User: The target is D-lactate dehydrogenase from Chryseobacterium, possibly just one domain of it, and the binder is a nanobody.

Target: MKVIIYNINQEDKKLLALANRKKHKITIITSPLDETTVYFADSKDVVILTDHISPEIIELLSSLNIKYLLFDSDELSPAETSLIKNKGFTFIQIKNSDQKPKAFQIIDILDEWEKSDKDHSERK

Starting nanobody: QVQLVESGGGLVQVGGSLRLSCVVSGSVGKMLLMGWYRQAPGKRREMVADIYISGYTKYAGSVKGRFTISRDNAKKTSYLQMNNVKPEDTGVYYCRLISRGNYWGQGTQVTVSS

In silico complex, binder last:
């Protein structure tokens, strides 16, 4: 899948690259996601967010045909969750875990979403 | 080459109205956000209004209820309707576009006189 991630540090970048041996196309933007950087997500399948997302940015992302959102951030409010669902995104929020680093959790989710997309395409 | 050209600036009396236009030329892709900023002498440039491709709008508190931003995607144009203008609205107004890049116009002067 085509994946973009915003605001990632160099250490997490290295770990994610090591975990991504299954060849997802990961684009890395070291800047935060805002009005000036959102256009890099155009034509991506997945956006990975490590920061708070505003309703304004959700509106912009909804216009870019993005299917999946992955949150590695503070807990989303019920209002934020409802807005994301109403815009038609499939999304998951990563929980902190002592048993598995976030980079590997991210890759597992990406692998599962890619499998789900292939299964739907093959059933046609 | 992408160009943003503002028009409609000039002199307006306090309490009057003025309409600014910004025409986008060149290949820009999706026009995700069109906006208006302003700069008064000796002050930094500040946001006035934004309009998103979805139609969502955002305004600075100082202009809310007096200014209206709109866009015509077919004409690649944004509009700022300025009603009930105040002396504090005096400045250079800049058009902004977020698309394949972050673009600015050259600005148009608005002067509010008593």
């Amino acid at each position: 899948m085509k994946v973009i991630i915003y605001n990632i540090n160099q250490e997490d970048k290295k770990l994610l690259a090591l975990a991504n041996r299954k060849k997802h196309k990961i684009t890395i933007i070291t800047s935060p996601l805002d009005e000036t950087t959102v256009y890099f997500a155009d034509s991506k399948d997945v956006v990975i967010l490590t920061d708070h997302i505003s309703p304004e940015i959700i509106e912009l992302l909804s216009s870019l045909n993005i299917k999946y959102l992955l949150f590695d951030s503070d807990e989303l409010s019920p209002a934020e969750t409802s807005l994301i669902k109403n815009k038609g995104f499939t999304f998951i929020q990563i929980k902190n875990s002592d048993q598995k680093p976030k980079a590997f959790q991210i890759i597992d989710i990406l692998d599962e979403w890619e499998k789900s997309d292939k299964d739907h395409s093959e059933r046609k | 080459q992408v160009q943003l050209v503002e028009s409609g600036g000039g002199l307006v009396q306090v309490g009057g109205s003025l309409r600014l236009s910004c025409v986008v030329s060149g290949s820009v892709g999706k026009m995700l956000l069109m906006g208006w900023y302003r700069q008064a002498p000796g002050k930094r440039r500040e946001m006035v209004a934004d309009i998103y491709i979805s139609g969502y709008t955002k305004y600075a508190g100082s202009v809310k209820g007096r200014f209206t931003i709109s866009r015509d995607n077919a004409k690649k144009t944004s509009y700022l309707q300025m009603n009930n203008v105040k002396p504090e609205d005096t400045g250079v107004y800049y058009c902004r576009l977020i698309s394949r890049g972050n673009y600015w116009g050259q600005g148009t002067q608005v002067t509010v006189s008593s």

Where does the nanobody sit?

Model: On a largely helical patch where the target's Y39, L60 and L64 offer hydrophobic surface and its E35, D42, E56 and E59 carry negative charge. Every structure and binding effect here is computed, not measured. Numbering runs sequentially along each chain, not by an antibody scheme.

User: Changes are always to the nanobody, and each mutant is compared with the baseline, the best design so far. In CDR2, Y52 packs against the target's E56 and L60, while L33 in CDR1 has no steady contact. Would I regret ordering L33N with Y52N?

Model: Probably; predicted binding gets worse, and the mutant has no reliable pose. Two small polar side chains may leave too little hydrophobic surface, though their effects can't be separated.

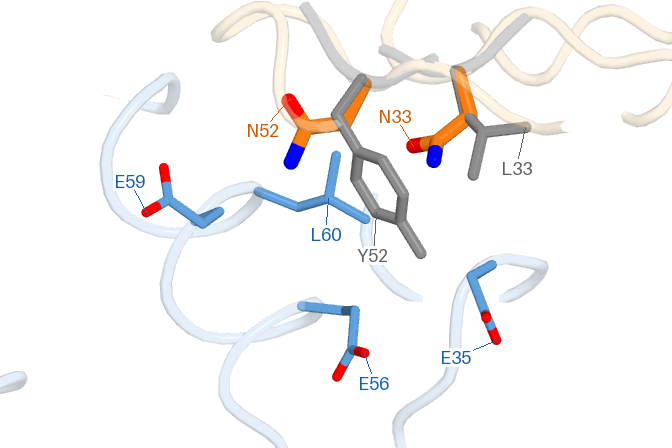
Y52N and L33N on the baseline pose near the target's E35, E56, E59 and L60, with old side chains gray, new ones orange and target residues blue. Each close-up shows one of several predicted models, with close polar atoms joined by dashes; the text follows the consensus of the predictions, so the two can differ.

User: K58 in CDR2 forms a salt bridge with the target's E56, and S99 in CDR3 grazes its Y39. Could K58R with S99L boost binding?

Model: Yes, it is predicted to, and this becomes the baseline. The pose shifts: the binder's I53 packs on the target's S63, and S54 moves its hydrogen bond from E59 to S63. The contacts hardly explain the gain, since R58 and L99 only brush the target and the binder's D50 approaches the like-charged E56.

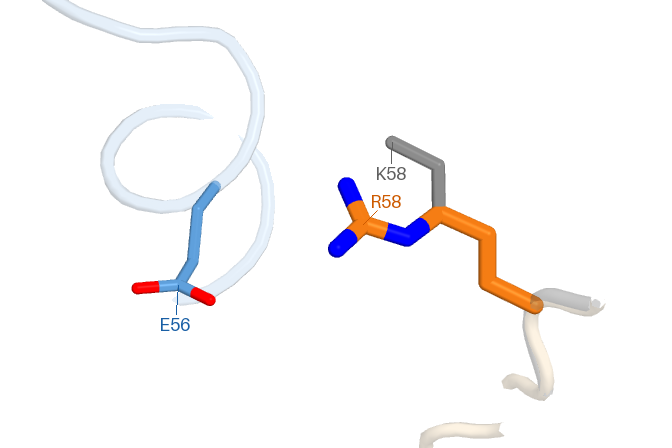
K58R beside the target's E56, with the old binder laid onto the new pose.

User: Suppose R58, which only brushes the target's E56, reverts through R58K. What happens?

Model: Binding would be expected to weaken sharply, with no dependable pose. Arginine therefore seems important, at least alongside L99, though its faint contact doesn't show why.

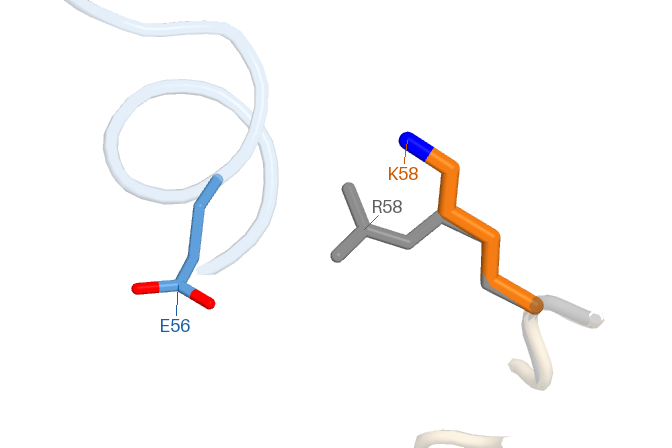
R58K on the baseline pose beside the target's E56.

User: Y56 in CDR2 rests on the target's E59, and I98 in CDR3 on its E35. Is Y56W with I98H an order I'd regret?

Model: Probably; predicted binding is far worse, and no convincing pose emerges. Either the larger ring at 56 or the polar ring at 98 could be responsible.

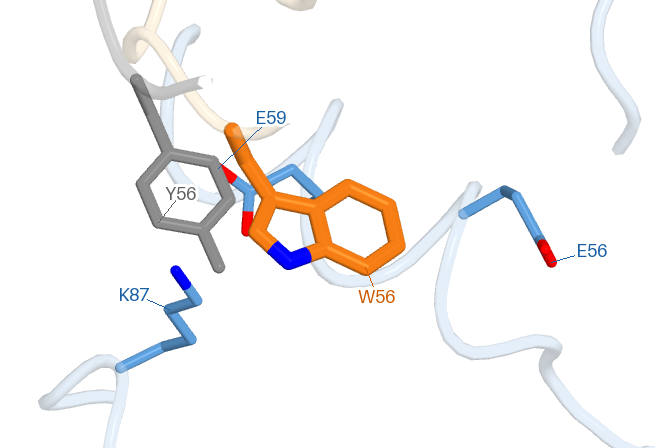
Y56W with the target's E56, E59 and K87.

User: I53 in CDR2 packs on the target's S63, and L99 skims its Y39. Could I53L with L99S strengthen binding?

Model: Yes, modelled binding improves, and both carry forward. Each keeps its contact, but the pose shifts. The binder's K30 hydrogen-bonds to the target's S63 backbone, Y52 packs on E56, and S54 leaves S63 to bond with E59 again. D50 also moves away from E56, plausibly easing repulsion. Neither change can claim sole credit.

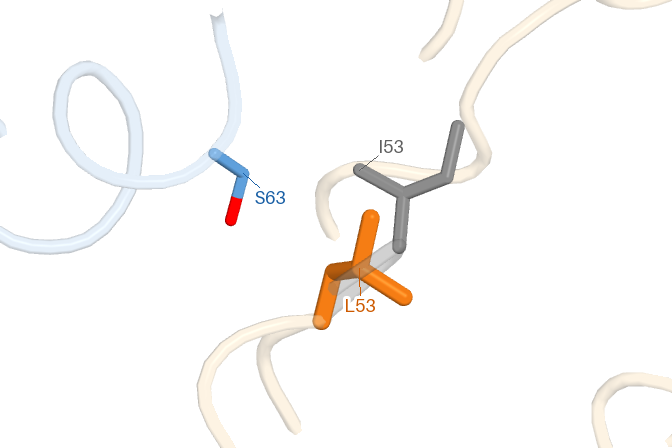
I53L against the target's S63.

User: In CDR3, I98 lies against the target's E35 and R100 against its Y39. What would I98N with R100Y do?

Model: Computed binding falls steeply, and the placement becomes uncertain. The pair removes both a hydrophobic contact and a positive charge facing an acidic site, and either might matter.

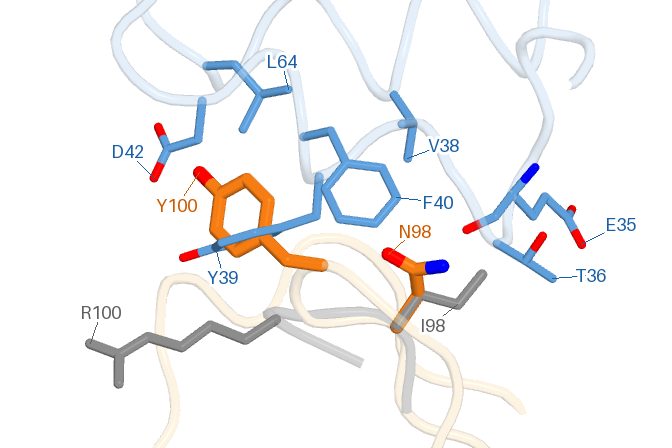
R100Y and I98N on the baseline pose near the target's E35, T36, Y39 and D42.

User: S54 in CDR2 hydrogen-bonds to the target's E59, and S99 just reaches its Y39. Would I regret S54T with S99A?

Model: Probably; predicted binding drops. T54 keeps the bond and packs on the target's E59, S62 and S63, while A99 still skims Y39. However, K30 loses its bond to S63 and Y52 its packing on E56. Threonine's extra methyl may nudge the binder aside, though S99A could contribute.

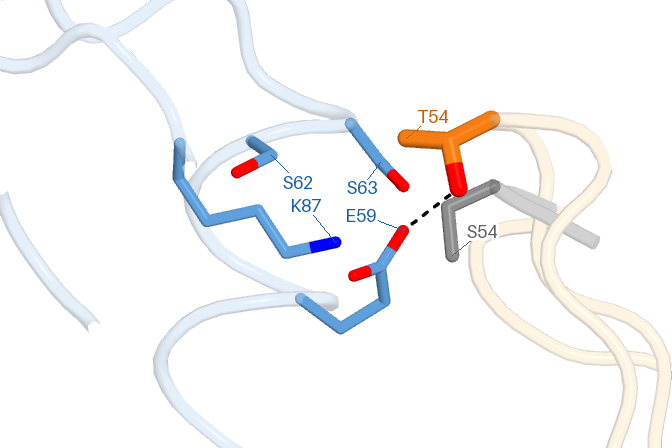
S54T among the target's E59, S62, S63 and K87.

User: Y56 packs on the target's E59. Could Y56W alone boost binding?

Model: Yes, it is predicted to, and it joins the baseline. W56 covers the target's E56 as well as E59, its broader ring presumably lying across the carbon stems of both glutamates. That casts suspicion on I98H in the earlier pair, although the baseline has since changed.

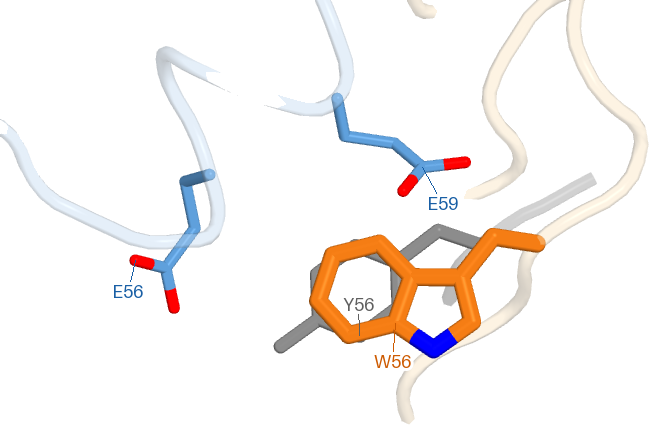
Y56W beside the target's E56 and E59.

User: Y52 now packs on the target's E56, E59 and L60, and S54 bonds to E59. Suppose Y52R and S54T go in together?

Model: Binding would be expected to weaken greatly, leaving no trustworthy pose. Arginine suits the site's charge but may not replace the ring's packing, and threonine may add crowding.

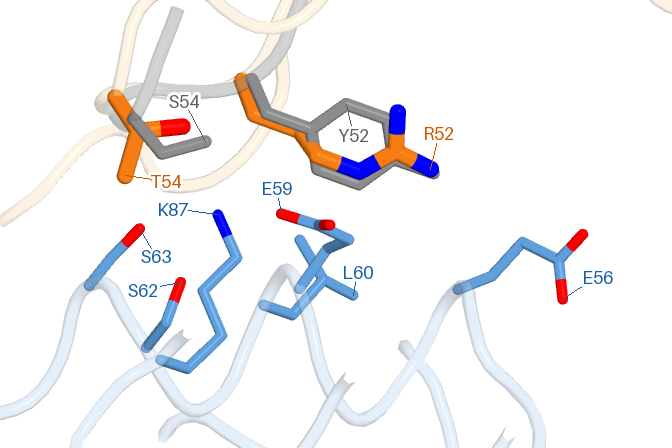
Y52R and S54T near the target's E56, E59, L60 and S63.

User: Would I regret S54G, which replaces the serine bonded to the target's E59?

Model: Probably; predicted binding is much worse, with no settled pose. Glycine removes the bonding hydroxyl and may also loosen the loop.

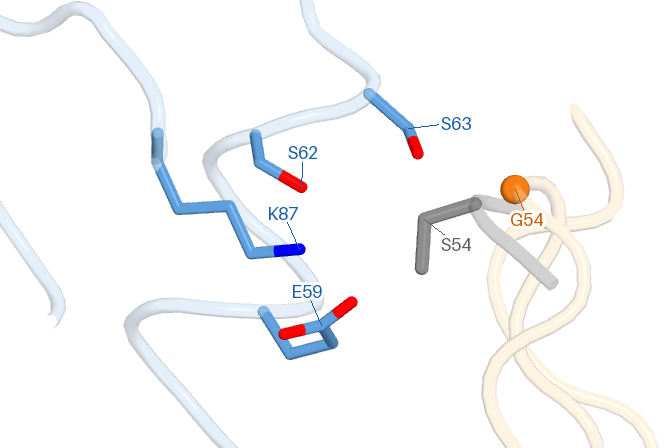
S54G on the baseline pose near the target's E59, S62 and S63.

User: L32 in CDR1 nestles against the target's Y39 and L64. Could L32V improve binding?

Model: No, it is predicted to reduce binding severely, and the pose is in doubt. Valine is hydrophobic too, but perhaps too short to reach both partners.

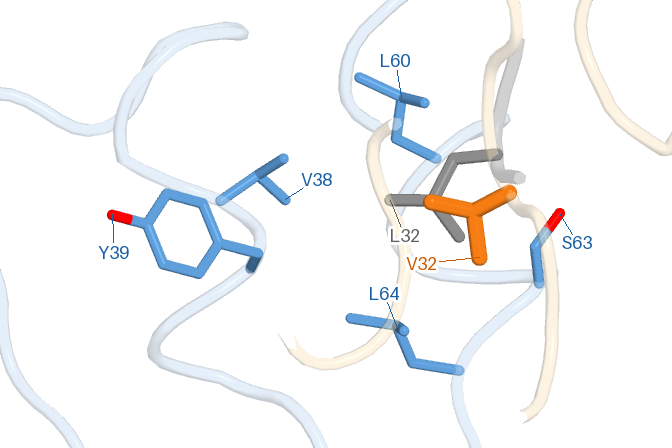
L32V near the target's Y39, L60 and L64.

User: Suppose Y52H replaces the ring lying on the target's E56, E59 and L60. What then?

Model: Modelled binding is far weaker, without a reliable pose. A smaller, more polar ring seems unable to supply tyrosine's packing.

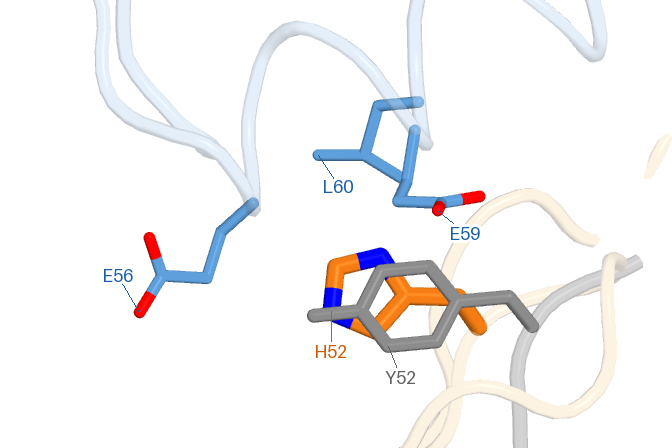
Y52H near the target's E56, E59 and L60.

User: V28 in CDR1 grazes the target's Y39. Would I regret V28F?

Model: Not really; predicted binding is about the same, and the baseline stands. F28 makes no steady contact, so the added bulk apparently sits outside the interface.

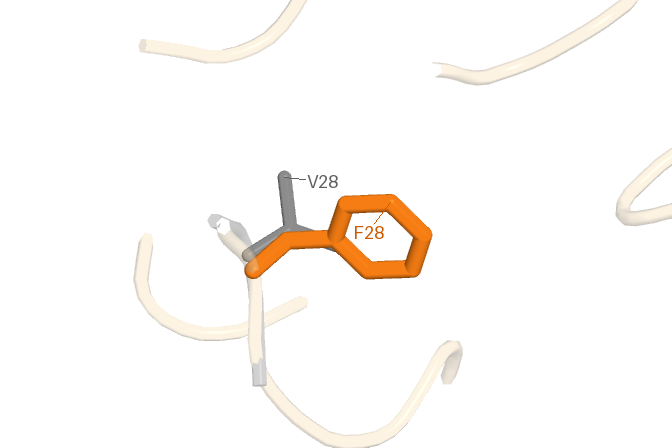
V28F, with no target residue close enough to draw.

User: R58 now packs on the target's E56 and forms a salt bridge with it, while R96 in CDR3 bridges to E35. Could R58F with R96I boost binding?

Model: No, computed binding drops drastically, and no clear pose remains. Neither hydrophobic replacement can pair with a carboxylate, which is the probable cause, though each bridge's share is unknown.

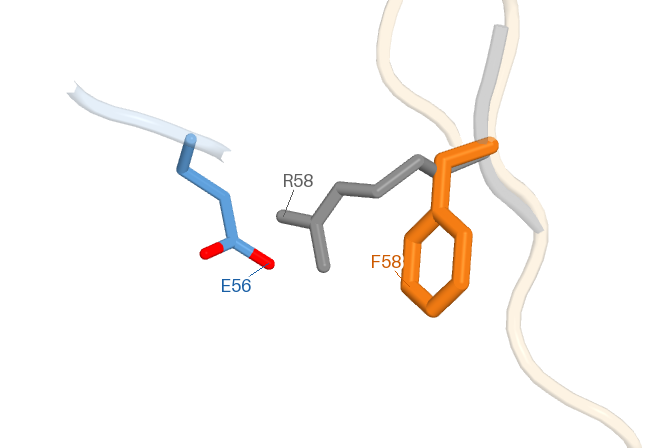
R58F on the baseline pose beside the target's E56.

User: S54 bonds to the target's E59, and W56 covers its E56 and E59. What would S54F with W56H do?

Model: Binding would be expected to weaken a great deal, with the placement unresolved. Phenylalanine adds bulk and cannot make serine's bond, while histidine offers less surface than tryptophan. Both could hurt.

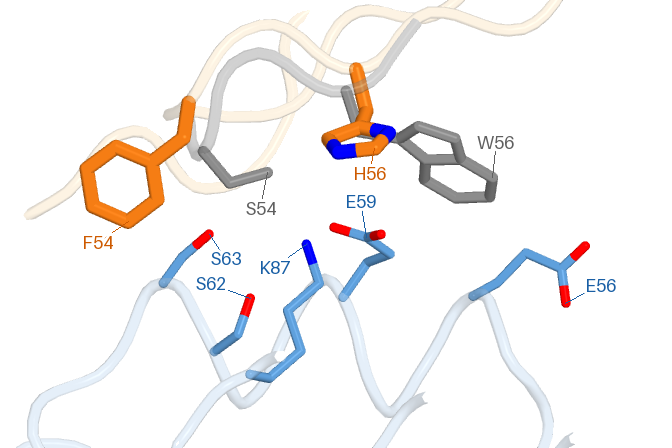
W56H and S54F near the target's E56, E59, S62 and S63.

User: G29 in CDR1 lightly touches the target's Y39, and I98 packs on its E35. Would I regret G29D with I98V?

Model: Probably; predicted binding gets worse. D29 gains a hydrogen bond to Y39 and V98 still meets E35, but the binder's K30 stops packing on Y39. That loss, the extra negative charge or the smaller residue at 98 may outweigh the new bond.

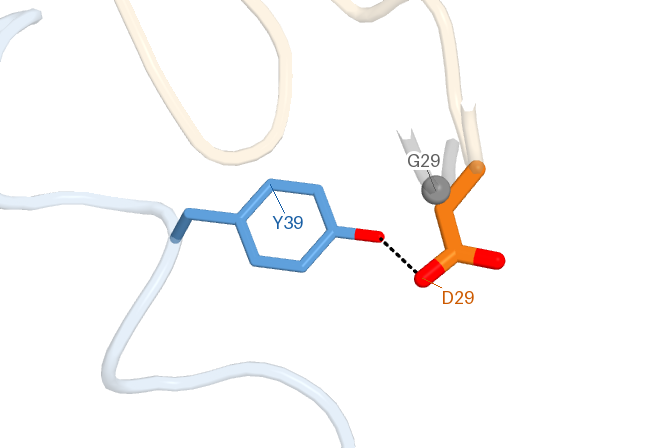
G29D beside the target's Y39.

User: Y52 lies across the target's E56, E59 and L60. Could Y52R by itself boost binding?

Model: No, it is predicted to reduce binding sharply. R52 packs only on E59, and the binder's R58 loses its packing on E56. Together with the asparagine and histidine mutants, this suggests the position needs a broad aromatic face more than a charge.

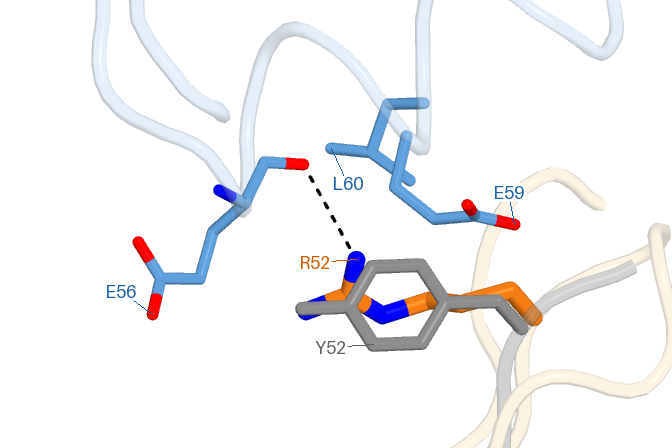
Y52R with the target's E56, E59 and L60.

User: L33 now packs on the target's L60, and I98 on its E35. Suppose L33W and I98R are introduced?

Model: Modelled binding suffers badly, and no credible pose appears. Tryptophan may be too large for the leucine's space, or arginine may fit poorly despite the nearby acid.

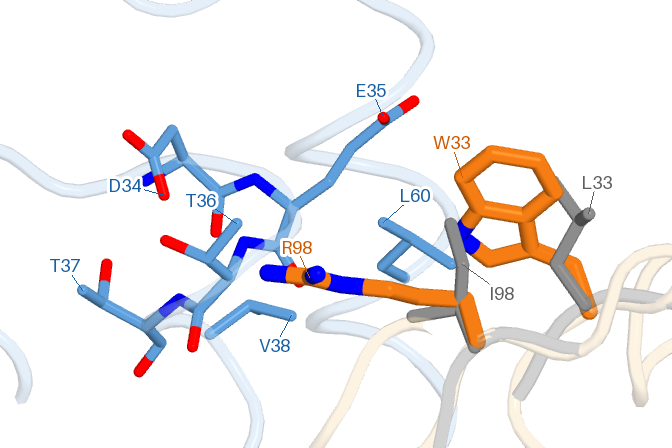
I98R and L33W on the baseline pose near the target's D34, E35 and L60.

User: K30 in CDR1 forms a salt bridge with the target's D42, packs on Y39, and makes backbone-involving hydrogen bonds with Y39 and S63. S54 bonds to E59. Would I regret K30N with S54A?

Model: Probably; predicted binding is far worse, with no firm pose. Asparagine lacks lysine's reach and charge, and alanine lacks the hydroxyl. Since S54G alone is so damaging in the models, the cost of K30N itself is unclear.

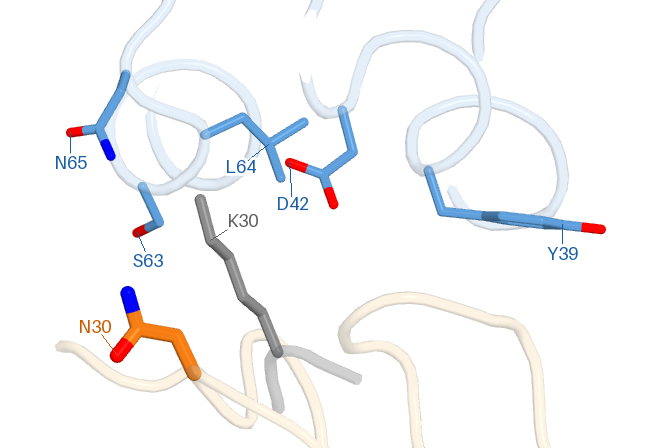
K30N near the target's Y39, D42, S63 and L64.

User: Which design comes out best overall?

Model: The one carrying I53L, Y56W and K58R, with position 99 back at serine. Its predicted binding is far better than the start's, though confidence in the modelled interface is only moderate.

Final nanobody: QVQLVESGGGLVQVGGSLRLSCVVSGSVGKMLLMGWYRQAPGKRREMVADIYLSGWTRYAGSVKGRFTISRDNAKKTSYLQMNNVKPEDTGVYYCRLISRGNYWGQGTQVTVSS

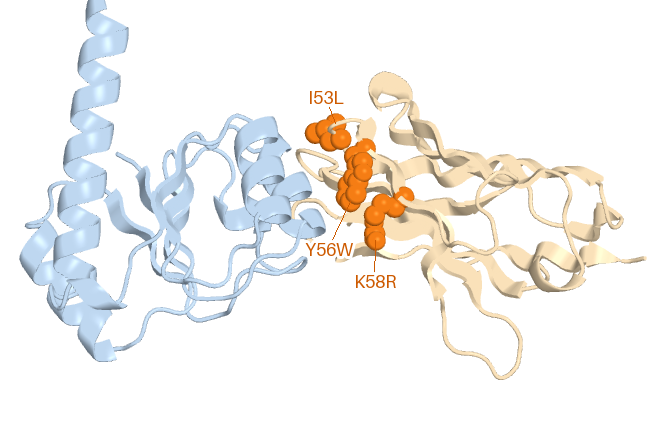
The final complex, with the target pale blue, the binder pale orange and side chains that differ from the start as orange spheres.

User: So what does this target want from a binder?

Model: The predictions favor close packing backed by well-placed positive charges. In CDR2, that means tyrosine at 52 over the target's E56, E59 and L60, tryptophan at 56 across E56 and E59, a small serine at 54 bonded to E59, and arginine at 58 paired with E56. In CDR1, leucine at 32 fits against Y39 and L64.

Other preferences rest on paired changes and are less certain: the binder's K30 at the target's D42, L33 at L60, L53 at S63, R96 and I98 at E35, and R100 at Y39.

The predictions argue against shortening L32, trading Y52 for a smaller or charged residue, or removing S54's hydroxyl. Stripping the salt bridges or making 98 polar also looks risky, and extra bulk at 28 gains nothing.